Substitutions in a nanobody against a DIP1984 family protein

The target, a DIP1984 family protein from Gammaproteobacteria, possibly a single domain of it: MKLPEALLLRSDQQKKIISLKQRINANVLVQDGDQPSEDPNELLKQVFSLIQEFQKLSYAIHETNALTKLNDGRSLLALLTLRDEFVEQHKTLTAAISNTSRESCLLYTS

The starting binder, a 123-residue nanobody: QVQLVESGGGLVQAGGSLRLSCAASESIFSLSAVGWFRQAPGPEREFVATILILLGMTYYRNSVKGRFTISRDNAKNTVYLQMNNMKPEDTAVYYCAAQEELRRPREEYYDYWGQGTQVTVSS

Predicted starting complex, target first:
Amino acid sequence: MKLPEALLLRSDQQKKIISLKQRINANVLVQDGDQPSEDPNELLKQVFSLIQEFQKLSYAIHETNALTKLNDGRSLLALLTLRDEFVEQHKTLTAAISNTSRESCLLYTS
Amino acid sequence: QVQLVESGGGLVQAGGSLRLSCAASESIFSLSAVGWFRQAPGPEREFVATILILLGMTYYRNSVKGRFTISRDNAKNTVYLQMNNMKPEDTAVYYCAAQEELRRPREEYYDYWGQGTQVTVSS
Repeated sequence: MKLPEALLLRSDQQKKIISLKQRINANVLVQDGDQPSEDPNELLKQVFSLIQEFQKLSYAIHETNALTKLNDGRSLLALLTLRDEFVEQHKTLTAAISNTSRESCLLYTS
Repeated sequence: QVQLVESGGGLVQAGGSLRLSCAASESIFSLSAVGWFRQAPGPEREFVATILILLGMTYYRNSVKGRFTISRDNAKNTVYLQMNNMKPEDTAVYYCAAQEELRRPREEYYDYWGQGTQVTVSS
């Protein structure tokens, strides 16, 4: 599973957990003489199982982020900084080319 | 198989505070809910408060909302009832009770019971 897909799944699981908690509230304190529309014990089992899946997925997301940093020796911040350096170098070179009117340098650096 | 032991009962003046403790003999994570009932002079134990152990969700009898707070300490296998702004009407024997499976907070749906602790609120 790719990281963006994992983040979407975790967000969906969180929404389902909130919904299950609200359904538990509605089914624990019903009026005398009324029956709960859903079994609160079954809802509790469902939310507990979903929380365990959420925790496993959250751990895997954290582990993927940590391994990405460790494997290449650089952080995501370092990679973004490097991209910004390339952007600045391109701007500087483009400005220098405009002063000298050299289009071949632009093709070489692009 | 779970044994529940209450403590913290006693005499308090009206407007005062008291904290009850319920220690479980085993991990409370084997239980769905732990709560408190009380029996004043009269035939029935009445629901006071309950907490869902895994989720921490709490439920209260309307007459104690805002005055009583139920909480849990997972490391100590203990559930607490903090009783503030106490009234003579709160005088009762307080019982800790637990459910293995989550049900409505009615006396007949609790599987384990403590021995009770007397709470007396003098005017």

The site combines helical target residues, including K21, I24, N25, V28, P40, N41, L44, V47 and F48, with a loop carrying L29, V30, D32 and D34. The binder meets it mainly through CDR2 and CDR3. Numbering runs sequentially along each chain, with no antibody scheme. Every structure and every effect on binding here is a computational prediction, and none is measured. Each step alters the best binder so far, the parent sequence, and is compared with it.

Step 1. Would you expect L55F, in CDR2, to destabilise the binder–target complex?

Result: Yes, the complex is likely destabilised. The binder's L55 rests against the target's L44 and V47, and with phenylalanine the model finds no convincing placement. The ring is hydrophobic too, but may be too broad and rigid for this spot.

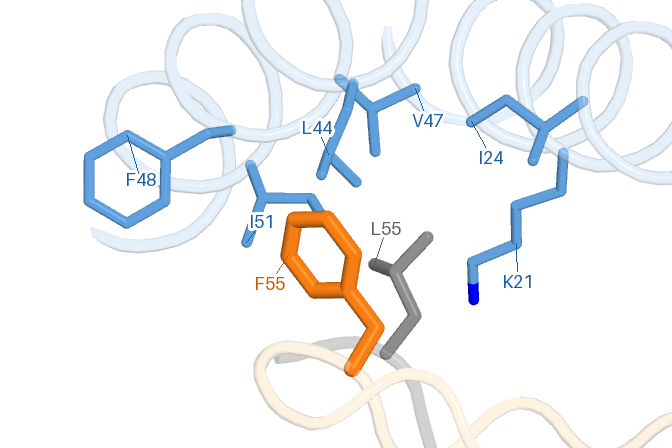
L55F near target L44, V47 and F48, with the old side chain gray, the new one orange and target residues blue. Each close-up shows one of several predicted models, with close polar atoms joined by dashes; the description keeps to bonds found in a majority of the models.

Step 2. Does the L102N variant, in CDR3, weaken or strengthen association with the target?

Result: It is predicted to weaken it. The binder's L102 lies against target V28, P40, N41 and L44, while its backbone hydrogen-bonds to N41. The variant has no dependable pose. Asparagine is close to leucine in size, but its polar amide probably suits this largely nonpolar patch poorly.

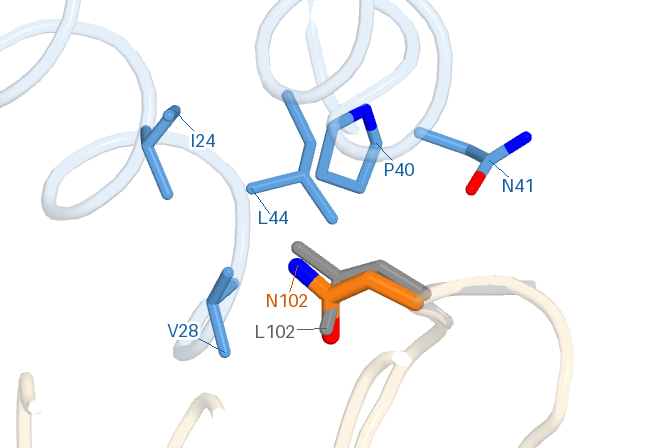
L102N laid onto the parent's pose, with target V28, P40, N41 and L44.

Step 3. Where does L55S belong: stronger binder, weaker binder, or no change?

Result: Weaker binder, by prediction. The model cannot place this variant with confidence. A small, polar serine presumably cannot cover target L44 and V47 as leucine does.

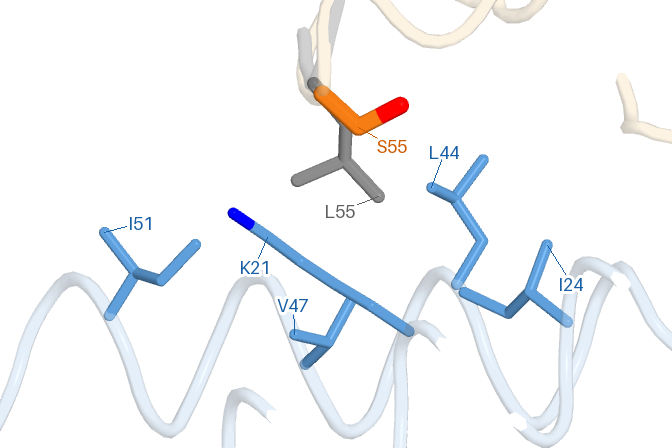
L55S laid onto the parent's pose, with target L44 and V47.

Step 4. True or false: L102A would cost the binder some of its binding?

Result: True, binding is expected to fall, and the pose becomes uncertain. Alanine is nonpolar, but probably too short to span target V28, P40 and L44. Size seems to matter here as well as polarity.

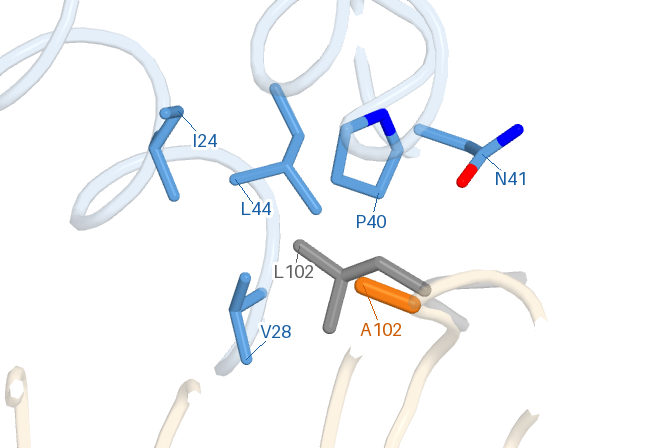
L102A laid onto the parent's pose, with target V28, P40, N41 and L44.

Step 5. What do you predict S32L, in CDR1, does to target engagement?

Result: Probably weaker engagement. The binder's S32 only grazes target N41 and L44. Leucine might add hydrophobic contact, but no reliable pose emerges, which suggests there is little room for it.

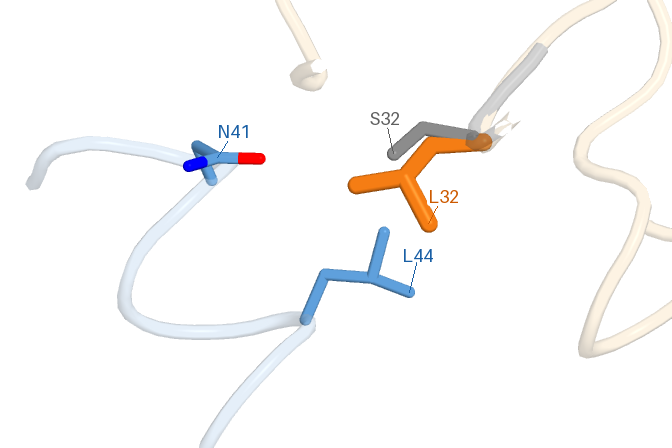
S32L laid onto the parent's pose, with target N41 and L44.

Step 6. How does L52I, in CDR2, affect affinity for the target?

Result: Predicted affinity increases greatly. The binder's L52 just brushes target I24, and isoleucine brushes both I24 and L44. So small a change in contact does not explain so large a gain, though branching nearer the backbone may help settle the loop. L52I enters the parent sequence.

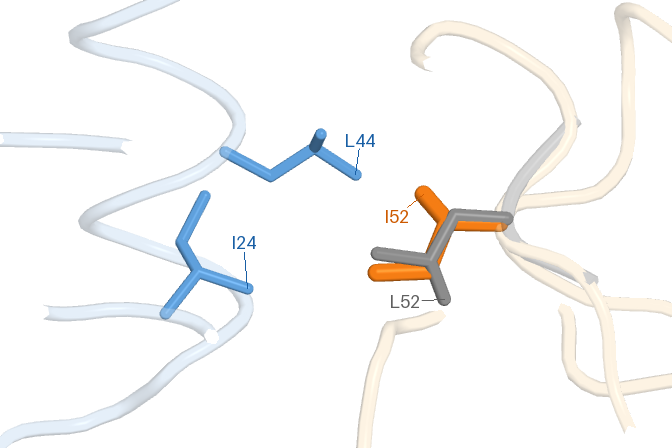
L52I near target I24 and L44, with the old binder laid onto the new pose.

Step 7. Would you expect S27N + M57L + Y59T to destabilise the complex?

Result: Yes, it is likely destabilised severely, with no trustworthy pose. The binder's S27, in CDR1, has no lasting target contact. In CDR2, M57 leans on target K21, while Y59 hydrogen-bonds to N25 and lies against N25, V28 and L29. Losing the tyrosine is a plausible cause, but the three effects cannot be separated.

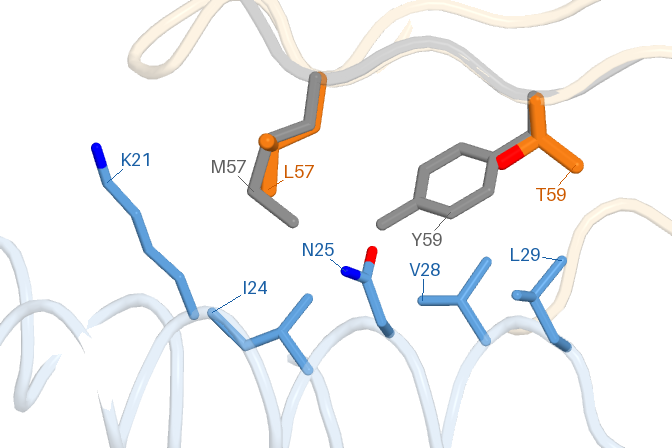
M57L and Y59T laid onto the parent's pose, with target K21, N25, V28 and L29.

Step 8. Does L54I, in CDR2, weaken or strengthen the association?

Result: It is predicted to do neither. The pose shifts, yet isoleucine meets target L44 and F48 just as leucine does. Either isomer seems to serve this hydrophobic surface. The parent sequence keeps L54.

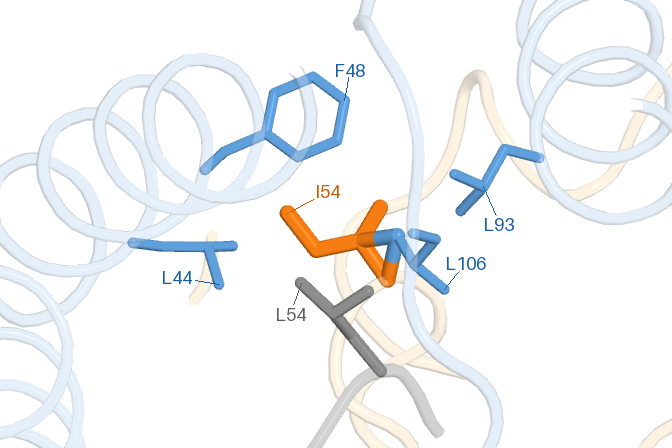
L54I near target L44 and F48.

Step 9. Which bin takes R104Y, in CDR3: stronger binder, weaker binder, or no change?

Result: A much weaker predicted binder. The binder's R104 runs along target V28, V30 and P36 and hydrogen-bonds to the backbone of D34. With tyrosine, the placement is unresolved. A stiff, neutral ring probably cannot replace a flexible, positive side chain beside this acidic loop.

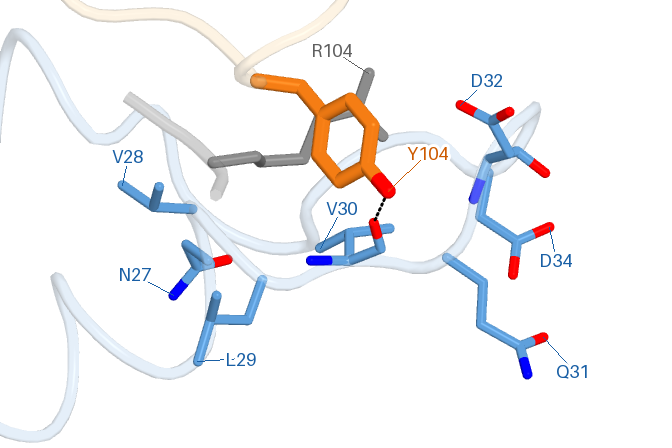
R104Y near target V28, V30, D32 and D34.

Step 10. True or false: P105L, in CDR3, would cost the binder some binding?

Result: False; it is predicted to gain binding. Leucine keeps proline's contact with target V28 and adds a hydrogen bond between their backbones. Proline has no backbone NH to donate, so replacing it plausibly enables that bond. The binder's R104 also gains a hydrogen bond to the backbone of target V30. P105L is carried forward.

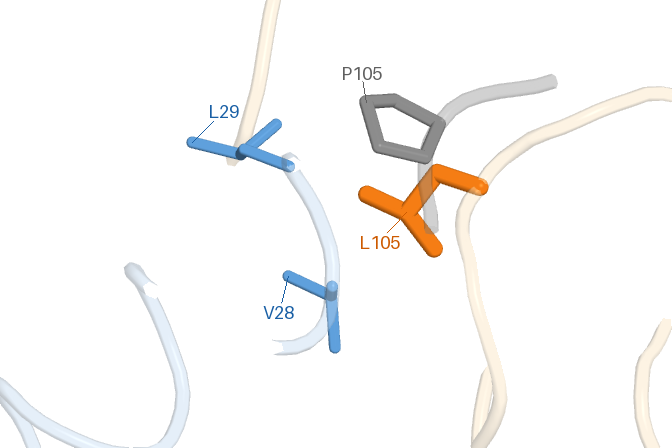
P105L near target V28 and L29.

Step 11. What consequence do you predict for target engagement from L102T?

Result: Probably far weaker engagement. Threonine only skims target V28, D39, P40, N41 and L44, and the backbone hydrogen bonding to N41 disappears. The binder's M57 picks up target I24, but its L55 loses V47. A shorter, more polar side chain seems to loosen the interface beyond its own patch.

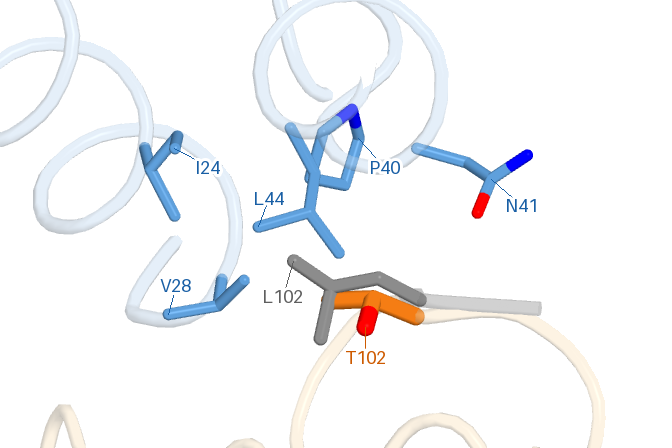
L102T near target V28, P40, N41 and L44.

Step 12. How would you evaluate the effect of L55I on affinity?

Result: No discernible effect on predicted affinity. In a shifted pose, isoleucine keeps target L44 and V47 and also reaches I51, while the binder's S32 gains a hydrogen bond to target N41. The added contacts bring no clear benefit, although a leucine-sized aliphatic residue appears to fit. The parent sequence is unchanged.

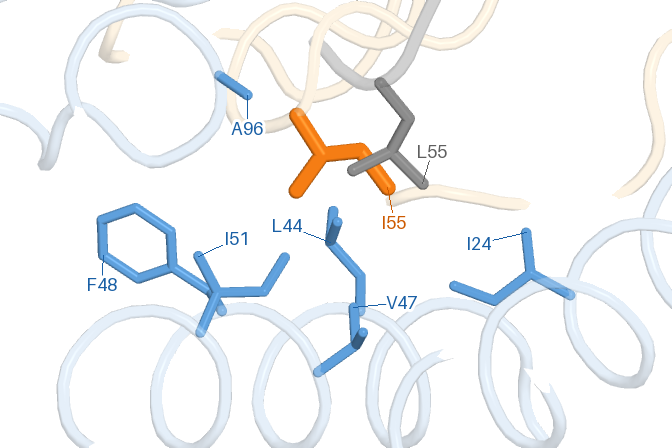
L55I near target L44, V47 and I51.

Step 13. Would you expect F29A + L55S + M57I to destabilise the complex?

Result: Yes, it is likely destabilised greatly, and no credible pose is found. In the parent sequence, CDR1's F29 touches target A96, L55 covers target L44 and V47, and M57 meets target K21. L55S was unfavorable alone in an earlier parent and may well contribute, but the shares of the three are unknown.

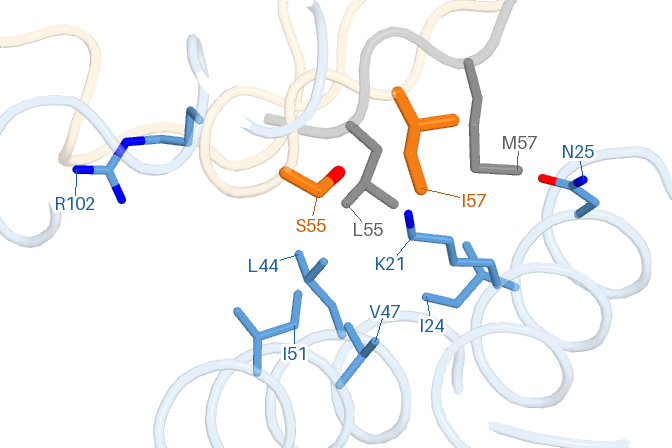
L55S and M57I near target K21, L44 and V47.

Step 14. Does Y59K weaken or strengthen the association?

Result: It is predicted to weaken it sharply. The pose moves, and lysine still touches target N25 and L29 but loses both the hydrogen bond to N25 and the contact with V28. A slender, charged chain seems a poor substitute for a broad ring with a hydroxyl.

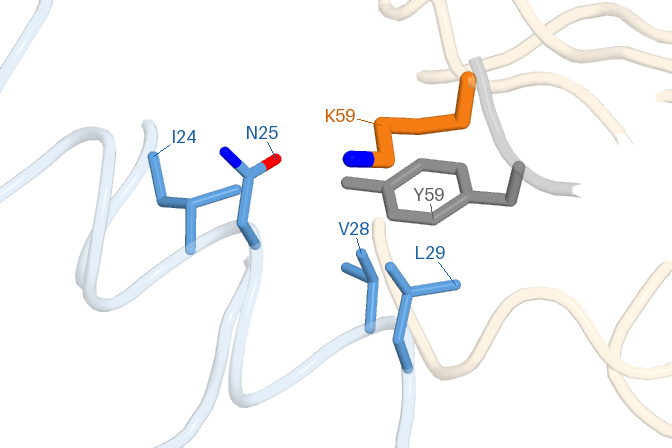
Y59K near target N25, V28 and L29.

Step 15. How would you sort S32A + L55I + R106K: stronger binder, weaker binder, or no change?

Result: Stronger binder, as modelled. The pose shifts, and the binder's I55 adds target F48 to L44 and V47. Its A32 grazes target N41 and L44 as serine did, and K106, in CDR3, preserves the salt bridge to target D32. L55I alone made no clear difference, so the gain seems to need at least one of the others, but the contacts do not say which. All three join the parent sequence.

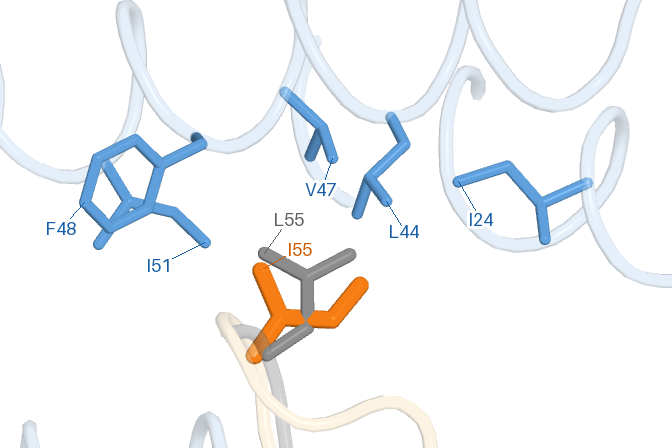
L55I near target L44, V47 and F48, with the old binder laid onto the new pose.

Step 16. True or false: E101G, in CDR3, would cost the binder some binding?

Result: False; predicted binding is retained. The binder's E101 rests against target N41, which glycine hardly reaches in the shifted pose. That side-chain contact apparently contributes little. With no clear gain, E101 stays.

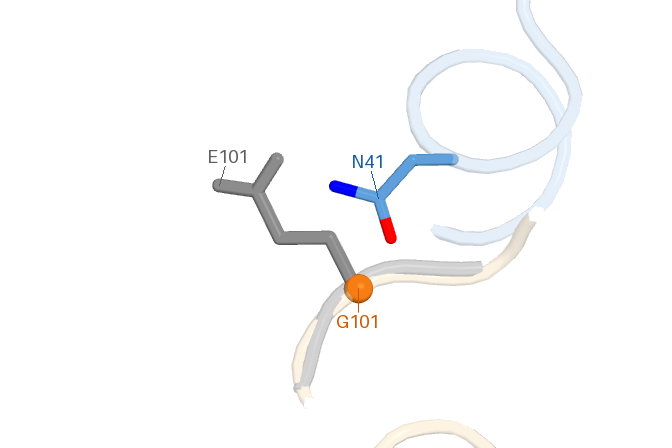
E101G near target N41.

Step 17. What do you predict for target engagement with Y59M?

Result: Probably weaker engagement. Methionine keeps contact with target N25 and V28 but gives up L29 and the hydrogen bond to N25. The pose shifts and the binder's M57 gains target I24 and N25, apparently without making up the loss. Like lysine, methionine covers only part of tyrosine's footprint.

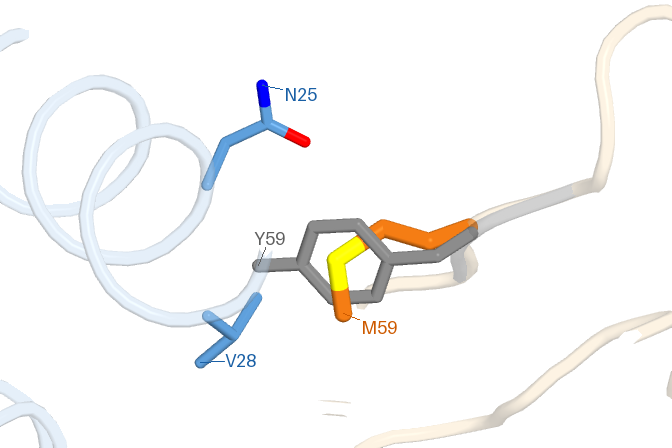
Y59M near target N25 and V28, with the old binder laid onto the new pose.

Step 18. How does L102S affect affinity for the target?

Result: Predicted affinity decreases steeply, and the model settles on no firm pose. Serine is both small and polar, so it probably cannot fill leucine's place among target V28, P40, N41 and L44, or hold the backbone in position to bond with N41.

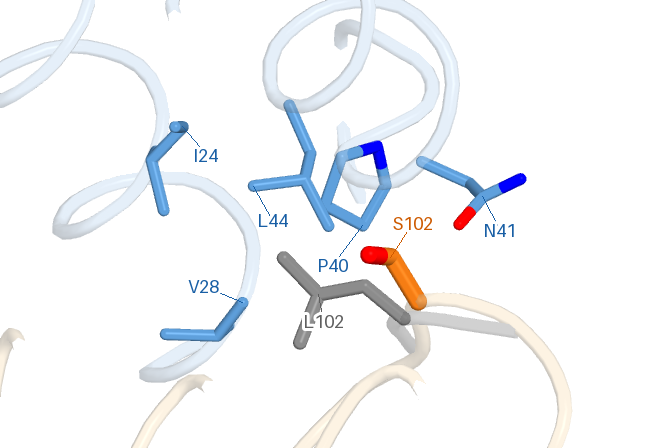
L102S laid onto the parent's pose, with target V28, P40, N41 and L44.

The best design overall comes from step 15 and carries S32A + L52I + L55I + P105L + R106K. It is predicted to bind far better than the start, with a confidently modelled interface.

Its sequence: QVQLVESGGGLVQAGGSLRLSCAASESIFSLAAVGWFRQAPGPEREFVATIIILIGMTYYRNSVKGRFTISRDNAKNTVYLQMNNMKPEDTAVYYCAAQEELRRLKEEYYDYWGQGTQVTVSS

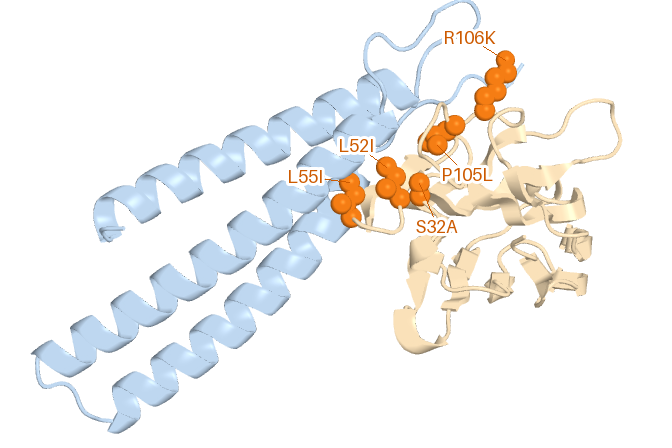
The whole final complex, with the target pale blue, the binder pale orange and side chains that differ from the start as orange spheres.

What does this target want from a binder? The predictions favor leucine at binder position 102, covering target V28, P40 and L44 with its backbone bonded to N41, and tyrosine at 59, bonding to target N25 while covering V28 and L29. Over the target's L44, V47 and F48, they favor branched aliphatic side chains: isoleucine at binder position 52, and leucine or isoleucine at 54 and 55.

Along the target's loop, they favor arginine at binder position 104, leucine in place of proline at 105 with a backbone bond to target V28, and a positive residue at 106 facing target D32, though only arginine and lysine are examined there. Binder position 32 appears best kept small, while 101 tolerates losing its side chain.

The changes to avoid, by these predictions, are smaller or polar residues at binder position 102, lysine or methionine at 59, phenylalanine or serine at 55, tyrosine at 104 and leucine at 32.